# A nanobody against a halobacterial aldolase

Target, an aldolase from Halobacteria: MSRENKVRERLESGGNVLGARAETMSPVLVEVYGRLGYDFVWLDFEHAGASPYDSTALDPLVRAAESTDIELLVRVPHGEPPLVHKVLDAGVSTLLVPRVESADQVERAVRAARFEFDGEPGDRGWGGGRPTAWGADAENFTERQDEQVLVGAMIESAAAVADVEEILSVPHLGFAFIGANDLSVSLGHPQETDHPEVVDAIERIESACLDANVPFGAPKHDTDAAAAALEDGYSVLRVGDEVGSVREVLGDRLEALR

Starting nanobody (VHH): QVQLQESGGGLVQAGGSLRLSCTVSGRGILKFAMGWFRQAAGKGREFVAAMGGSGSKTYHTDSVKGRFTISKDSAKNTMYLQMNSLKPEDTAVYYCAHYKRAKNVDSPSNVGNWGQGTQVTVSS

The two are predicted to dock like this:
Amino acid sequence: MSRENKVRERLESGGNVLGARAETMSPVLVEVYGRLGYDFVWLDFEHAGASPYDSTALDPLVRAAESTDIELLVRVPHGEPPLVHKVLDAGVSTLLVPRVESADQVERAVRAARFEFDGEPGDRGWGGGRPTAWGADAENFTERQDEQVLVGAMIESAAAVADVEEILSVPHLGFAFIGANDLSVSLGHPQETDHPEVVDAIERIESACLDANVPFGAPKHDTDAAAAALEDGYSVLRVGDEVGSVREVLGDRLEALR
Amino acid sequence: QVQLQESGGGLVQAGGSLRLSCTVSGRGILKFAMGWFRQAAGKGREFVAAMGGSGSKTYHTDSVKGRFTISKDSAKNTMYLQMNSLKPEDTAVYYCAHYKRAKNVDSPSNVGNWGQGTQVTVSS
């Protein structure tokens, strides 16, 4: 039997999910995050790591996630159908599409992830991979997969902000994720996420998500900021990362002994 | 995880007033679009009022417009329905609702989470 997507289940019931980034893409770290009780591991194939087309790179990560009942949140480099199909057939259930600029782009990725889309056929093909238990469990497979797969869109450009209401109206879109750093670059204020124009754009994204009842998220590594964001309606938080945490903790220990 | 709990129902004479409360058990859920529906005996759930997530828009069905007011109190994590000038035809079980997606807020098919309901009975 395929396991359920607990991130999707939590978000659909109005809950929240907390995760952390695993930059080295270690299956051991996936197990550690799962035993700590994180809801998801953030795996970034946009800026790092192995090719997301390489299912053998994903396989040990999916196994580690299954062993500890944690979800993999995979940021793909783009939402084009061949990549979406490949990643989902490897057993990933939660995708994040970066650099969206329009509702049409988001719809293309969502259609690629689904066998049925808004009453019509979707664009996902039958792959027979890990989600079917390698052919051993195909009963109601297309319906089960459409109930498990979760697609999110990063809102991180001026174009996406301009089209945000249409983006959020795409059927079956699971969540939005605010990329404030890339948004600041797109608005001409690199590294100035507190610039009034950037703040206004973020507030527009937040208001649109709240008005559409679309779950939304952002990186929030400071725990007070994370708690405040939850009170403001954020429900998908990346609250830390691997490399920074190792640097801080082990660096502090070294400093204290010198 | 999200739980909606209504309270404040009861028996009231025609022309009277009643305030319903919906306490929300999830962080930030009150920030999203939410609504009130009602179900009279032998009928389906019908839309009463909704409040948009950004806070500036409210919606009311025609039969309650001007008599019912929807509001939210973030400090108490509670949504309210103030019902004034009550009529016997307002008699129903009232449900607090959180939408799956906030389109067509007057449709019960767009509701993702319901409360348990609270009975309002208006006597003549």
């Amino acid at each position: 039997m395929s396991r359920e997507n607990k991130v999707r289940e939590r978000l659909e019931s109005g809950g929240n999910v907390l995760g952390a980034r695993a930059e080295t893409m270690s299956p051991v770290l996936v197990e550690v995050y799962g035993r700590l009780g994180y809801d998801f591991v953030w795996l970034d194939f946009e800026h790092a790591g192995a090719s997301p087309y390489d299912s053998t790179a994903l396989d040990p990560l999916v196994r580690a996630a299954e062993s500890t009942d944690i979800e993999l949140l995979v940021r793909v480099p783009h939402g084009e159908p061949p990549l979406v199909h490949k990643v989902l057939d490897a057993g990933v259930s939660t995708l994040l599409v970066p650099r969206v600029e329009s509702a049409d782009q988001v719809e293309r990725a969502v259609r690629a992830a689904r066998f049925e889309f808004d009453g019509e056929p979707g664009d996902r093909g039958w792959g027979g991979g890990r989600p079917t238990a390698w052919g051993a469990d195909a009963e109601n497979f297309t319906e089960r997969q459409d109930e498990q797969v979760l697609v999110g869109a990063m809102i991180e450009s001026a174009a996406a902000v301009a089209d945000v209401e249409e983006i959020l109206s795409v059927p079956h879109l699971g969540f939005a994720f605010i990329g404030a750093n890339d948004l600041s670059v797109s608005l001409g204020h690199p590294q100035e996420t507190d610039h009034p124009e950037v703040v206004d754009a973020i507030e527009r994204i937040e208001s649109a998500c709240l008005d559409a009842n679309v779950p939304f998220g952002a990186p929030k590594h400071d725990t007070d900021a994370a708690a405040a964001a939850l009170e403001d309606g954020y429900s998908v938080l990346r609250v830390g990362d691997e490399v920074g945490s190792v640097r801080e903790v082990l660096g502090d220990r070294l400093e204290a002994l010198r | 995880q999200v739980q909606l709990q209504e309270s404040g129902g009861g028996l009231v004479q025609a022309g009277g007033s009643l305030r319903l409360s919906c306490t929300v058990s999830g962080r930030g859920i009150l920030k999203f679009a939410m609504g009130w529906f009602r179900q009279a005996a032998g009928k389906g759930r019908e839309f009463v009022a909704a409040m948009g997530g950004s806070g500036s828009k409210t919606y009311h069905t025609d039969s309650v417009k001007g008599r019912f007011t929807i509001s939210k109190d973030s400090a108490k994590n509670t949504m309210y329905l103030q019902m004034n000038s009550l009529k016997p035809e307002d008699t129903a079980v009232y449900y607090c609702a959180h939408y799956k997606r906030a389109k067509n807020v007057d449709s019960p098919s767009n509701v993702g989470n319901w409360g348990q309901g609270t009975q309002v009975t208006v006597s003549s």

Residues are numbered sequentially along each chain, without antibody numbering conventions. All structures and binding outcomes here are computed, not measured.

The site centres on the target's helix end at L210 to A212 and the loop that follows through N213 and V214. Around it lie L168 to L173, L230 to G233, and E12 to G14. Initially, the binder's CDR1 lies against L210 and the L230 stretch, CDR2 meets D211, and CDR3 runs along A212 to V214. Each variant is built on the running best and compared with it, and every substitution is in the binder.

## CDR1 and CDR3 around the target's N213

Following F32->W + H98->L, the nanobody is predicted to bind far more weakly. F32 rests against the target's L210, N213, F216 and G233, whereas tryptophan trades G233 for V214. Position 98 only grazes N213 either way, and the binder's R101 loses its hydrogen bond to the N213 backbone. The larger ring may fit poorly, though the leucine could share the blame.

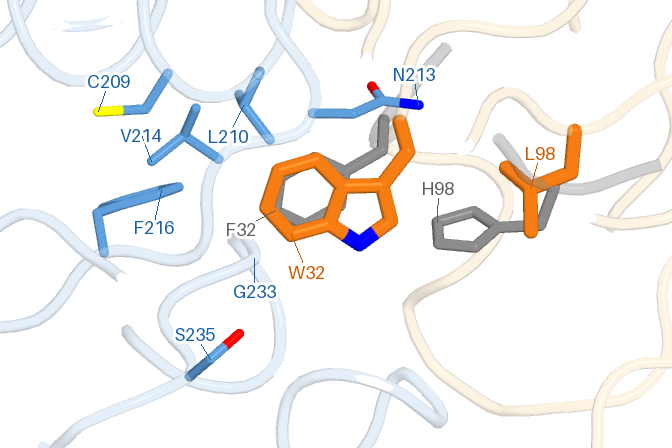
F32->W + H98->L near the target's L210, N213 and F216, with old side chains gray, new ones orange and target residues blue. The close-ups each come from a single predicted structure, whose polar contacts are dashed; a bond that most other predictions lack is treated as absent in the text.

In the modelling, G28->D + A102->L appears to compromise binding severely. No reliable placement emerges, so the new contacts are unknown. The binder's A102 fits against the target's A212 and N213 and bonds to A212 backbone to backbone, an approach that leucine might obstruct. Aspartate at 28 could also be repelled by the target's nearby E231.

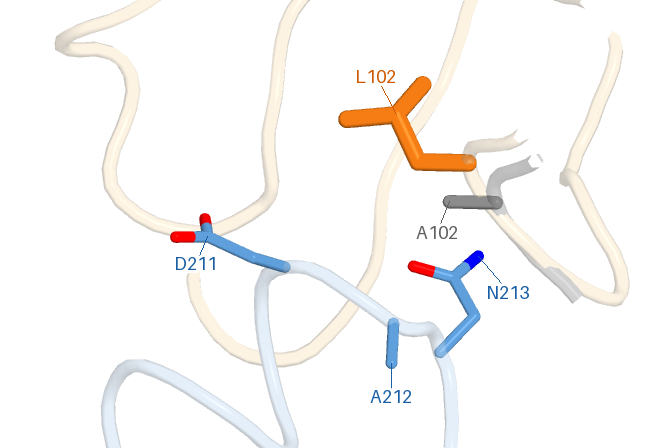
A102->L laid onto the earlier pose, beside the target's D211, A212 and N213.

The F32->P + R101->I variant will presumably bind much more weakly than the running best. It too lacks a dependable pose. Proline removes the ring lying on the target's L210 and F216, while isoleucine cannot make arginine's side-chain hydrogen bonds to the L173 and N213 backbone. Either loss could be responsible.

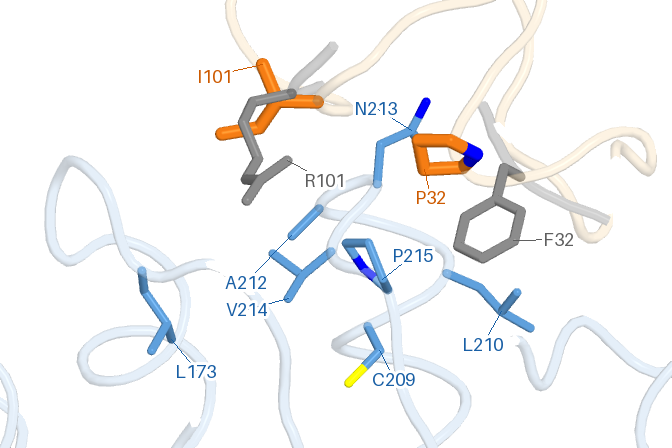
F32->P + R101->I laid onto the earlier pose, with the target's L173, L210, N213 and V214.

Predicted binding under K31->N + N113->Q is impaired. The binder's K31 lies against the target's L210 and D232. Asparagine keeps L210 and hydrogen-bonds to the E231 and D232 backbone, while Q113 merely brushes S13. The binder's R101 exchanges its bond to N213 for bonds to L168 and V170. The new bonds bring no net benefit, perhaps because a positive charge suits this acidic edge better.

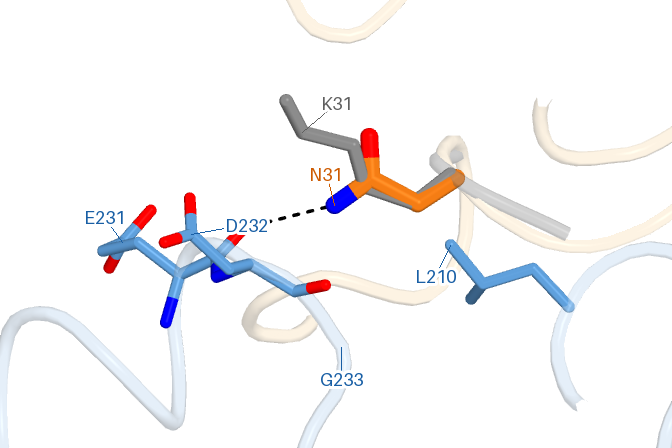
K31->N beside the target's L210, E231 and D232.

## The surface around the target's L210 and D211

Relative to the running best, F32->Y + G53->F greatly weakens the predicted association. The complex cannot be modelled with confidence. The binder's G53 comes close enough to the target's D211 to bond through its backbone, so a phenyl ring may find no room, but this pair alone cannot separate the two changes.

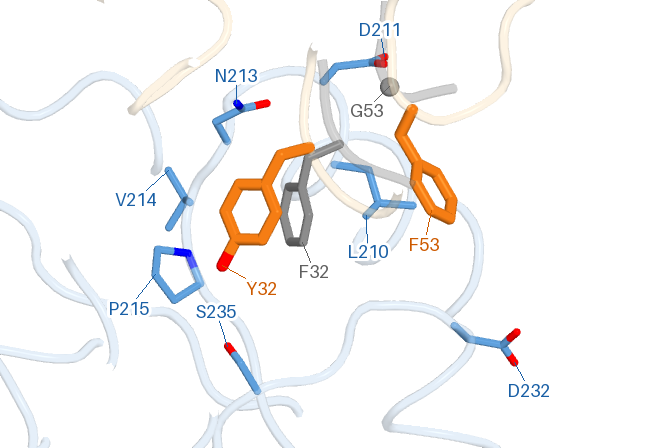
F32->Y + G53->F laid onto the earlier pose, near the target's L210, D211 and N213.

For F32->Y + N104->D, the computed effect on binding is favorable. Tyrosine keeps phenylalanine's packing on the target's L210, N213, F216 and G233 and adds a hydrogen bond to the G233 backbone. Position 104 makes no lasting contact before or after. The added hydroxyl is the likeliest explanation, though it is not isolated, and G53->F now looks like the earlier liability. This variant becomes the running best.

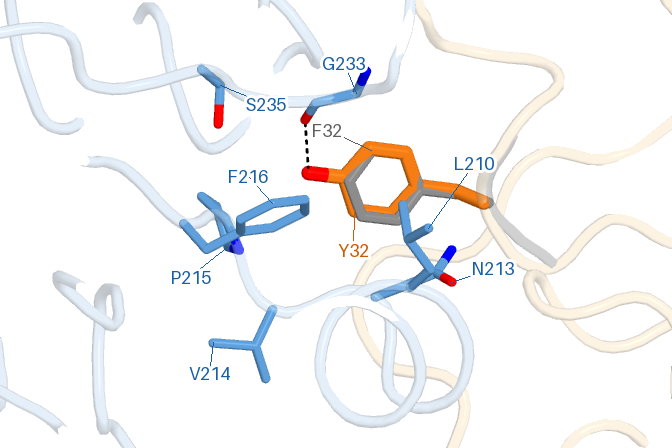
F32->Y among the target's L210, N213, F216 and G233.

## The flanks at the target's E231 and H172

Following R27->Y + R101->Y, binding is predicted to be far weaker. The binder's R27 had packed against the target's L230 and formed a salt bridge with E231, whereas Y27 holds no stable contact. Y101 gives up arginine's bond to the L168 backbone, settling on P171 and H172 and bonding to the latter. The nanobody shifts and its Y32 leaves F216, so the new contacts seem to come at the expense of the central fit.

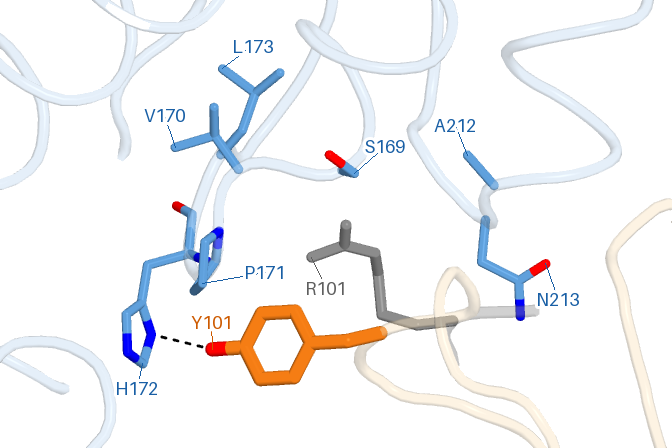
R101->Y beside the target's V170, P171, H172 and L173.

## CDR2 and its neighbours at the target's D211

In the calculations, Y32->S + G53->S appears to undermine binding badly. No trustworthy pose is found. Serine is too short to replace the ring spanning the target's L210 and F216. At 53, even a small side chain may crowd D211 or disfavor a backbone shape that glycine allows.

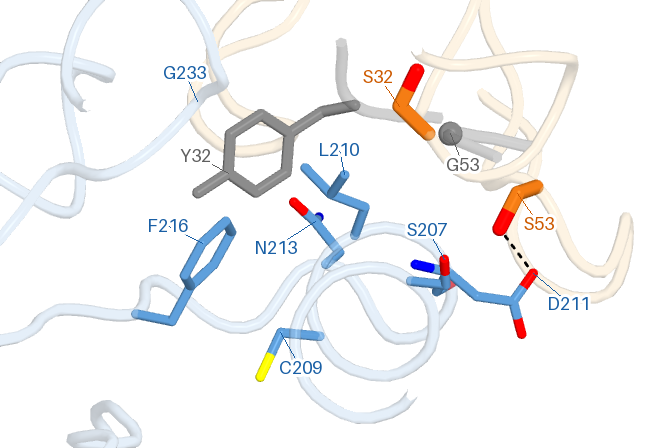
Y32->S + G53->S near the target's L210, D211, F216 and G233.

The G52->H + S54->N variant is expected to bind about as well as the running best. The binder's S54 bonds to the target's D211, while N54 has no persistent contact. Position 52, previously just grazing D211, now bonds to its backbone. The binder's R27 loses its salt bridge, and its A33 a backbone bond to L210. Gains and losses may roughly cancel, and the pair is not kept.

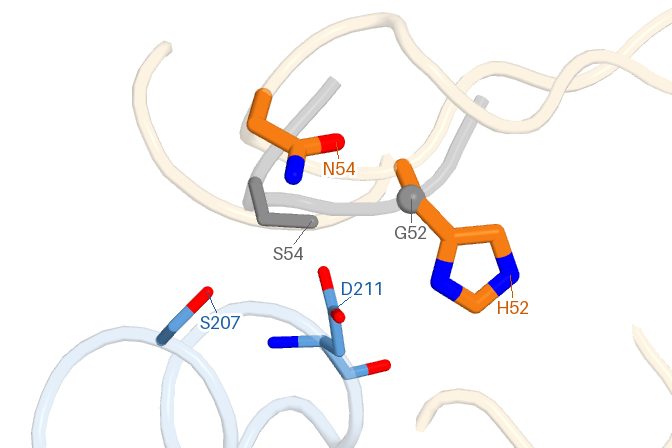
G52->H + S54->N beside the target's S207 and D211.

## CDR3 and the target's E12 to G14

Modelled binding under H98->Y + N113->L is improved. H98 and N113 scarcely reach the target, whereas Y98 lies against its S13 and G14, and L113 against S13. The binder's K100 also comes to rest on E12. Its V2 leaves G14, and its A33 and G53 lose backbone bonds to L210 and D211. Covering this exposed turn with larger nonpolar surfaces plausibly outweighs those losses. Both substitutions are carried forward.

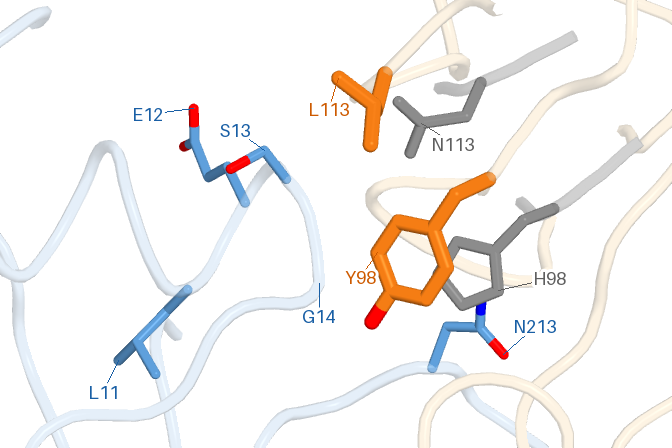
H98->Y + N113->L beside the target's E12, S13 and G14.

Relative to the running best, Y32->R + K100->A sharply weakens the computed association. No convincing placement remains. Arginine puts a flexible, charged chain where a ring met the target's hydrophobic L210 and F216, and alanine is probably too short to reach E12 as lysine did.

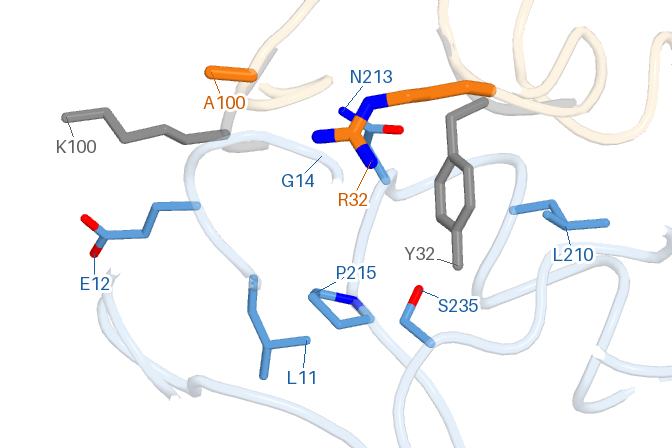
Y32->R + K100->A near the target's E12, L210 and N213.

## The rim: the target's D211, V170 and L230

For G53->D + R101->M, the predicted effect is strongly unfavorable. The pose is again uncertain. Aspartate would bring a negative charge close to the target's D211. Methionine is long, but lacks the donors with which arginine bonds to the backbone of L168, V170 and L173.

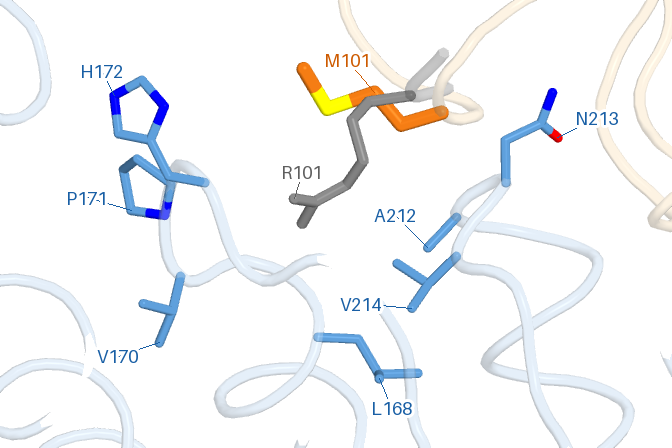
R101->M laid onto the earlier pose, near the target's L168, V170 and V214.

Following R27->Y + A33->L, the nanobody is predicted to bind more strongly. Y27 keeps the packing on the target's L230 and E231 without the salt bridge, and L33 keeps alanine's backbone bond to N213. These contacts do not explain the gain. They do show that tyrosine can be accommodated at 27, which points to R101->Y as the likelier problem in the earlier pairing. This variant is the new running best.

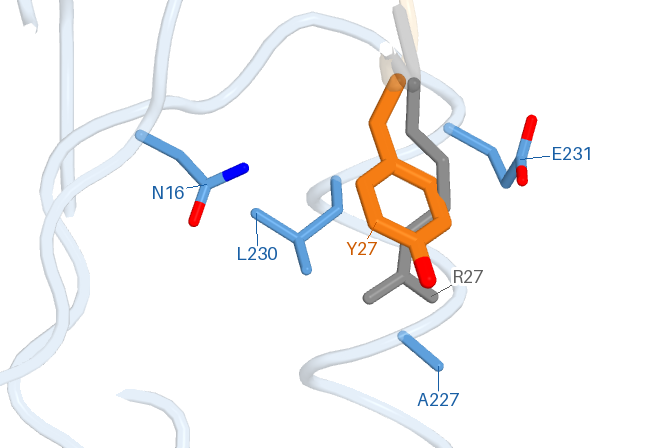
R27->Y beside the target's L230 and E231.

In the modelling, K100->Q + R101->I appears to cost a great deal of binding. Q100 still lies against the target's E12 and adds a hydrogen bond to it, though lysine's charge is gone. I101 loses arginine's bonds to the V170 and L173 backbone and its packing on V214, with nothing steady in return. That loss is the more probable cause.

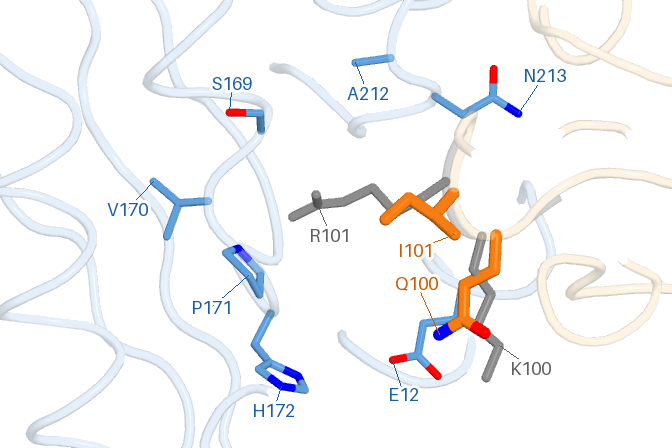
K100->Q + R101->I with the target's E12, V170 and N213.

The G53->D + L113->Y variant will presumably bind far less well than the running best. It yields no credible pose. Tyrosine may disturb the binder's contact with the target's S13, but every variant with a side chain at 53 has fared this way, suggesting a need for glycine beside L210 and D211.

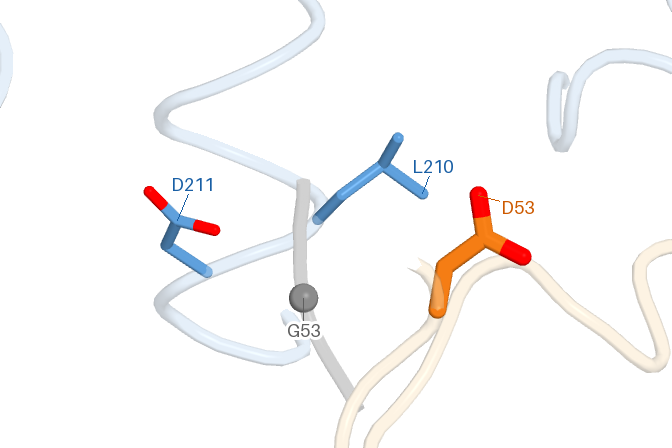
G53->D laid onto the earlier pose, beside the target's L210 and D211.

Predicted binding under G28->P + L33->F is impaired. Proline presses against the target's E231, which glycine only skims, and F33 keeps the backbone bond to N213. The binder's Y27 gains contacts with G15, N16 and G233, but its K31 leaves L210 and its S54 leaves S207. Stiffening or enlarging CDR1 may redistribute its contacts unfavorably.

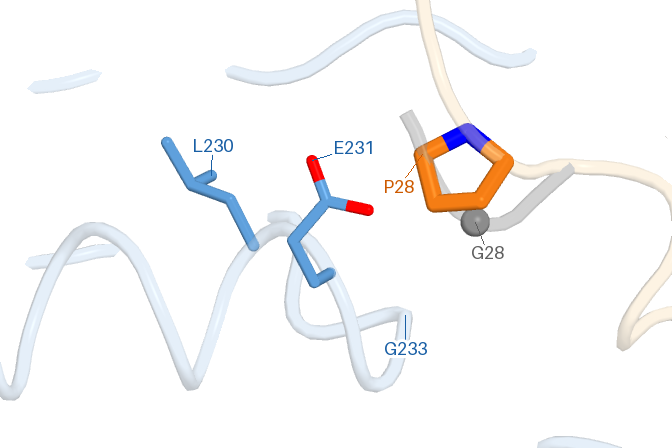
G28->P beside the target's L230, E231 and G233.

## What the target asks of a binder

The best design overall carries R27->Y + F32->Y + A33->L + H98->Y + N104->D + N113->L. It has a confidently modelled interface and is predicted to bind far better than the starting nanobody.

Final sequence: QVQLQESGGGLVQAGGSLRLSCTVSGYGILKYLMGWFRQAAGKGREFVAAMGGSGSKTYHTDSVKGRFTISKDSAKNTMYLQMNSLKPEDTAVYYCAYYKRAKDVDSPSNVGLWGQGTQVTVSS

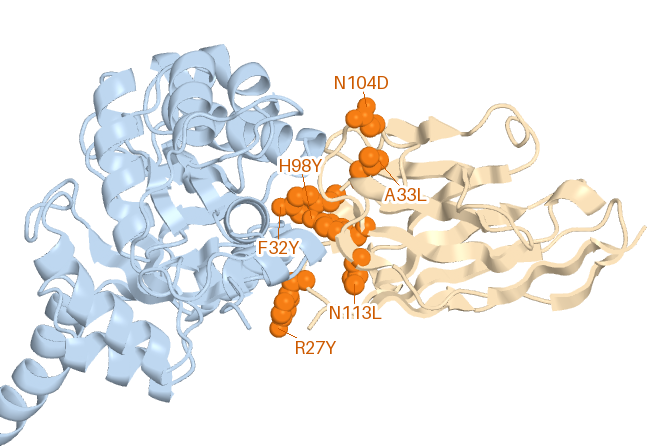
The final complex, with the target pale blue, the binder pale orange and side chains that differ from the start as orange spheres.

Because substitutions come in pairs, preferences at single positions are inferences. At the centre, the predictions favor tyrosine at binder position 32, its ring against the target's L210 and F216 and its hydroxyl within reach of G233. Arginine at 101 supplies long-reaching donors for the backbone around the target's V170 and L173. Binder positions 33, 99 and 102 bond through their backbones to the target's A212 and N213, with leucine accepted at 33 and alanine retained at 102.

At the edges, the predictions favor Y98 and L113 over the target's S13 and G14 turn, Y27 against its L230 and E231, and lysines at 31 and 100 beside its acidic D232 and E12. They argue against replacing R101, adding any side chain at 53, putting tryptophan or a nonaromatic residue at 32, and, less firmly, replacing G28. An extra hydrogen bond seems to offer little when the packing or charge around it is lost.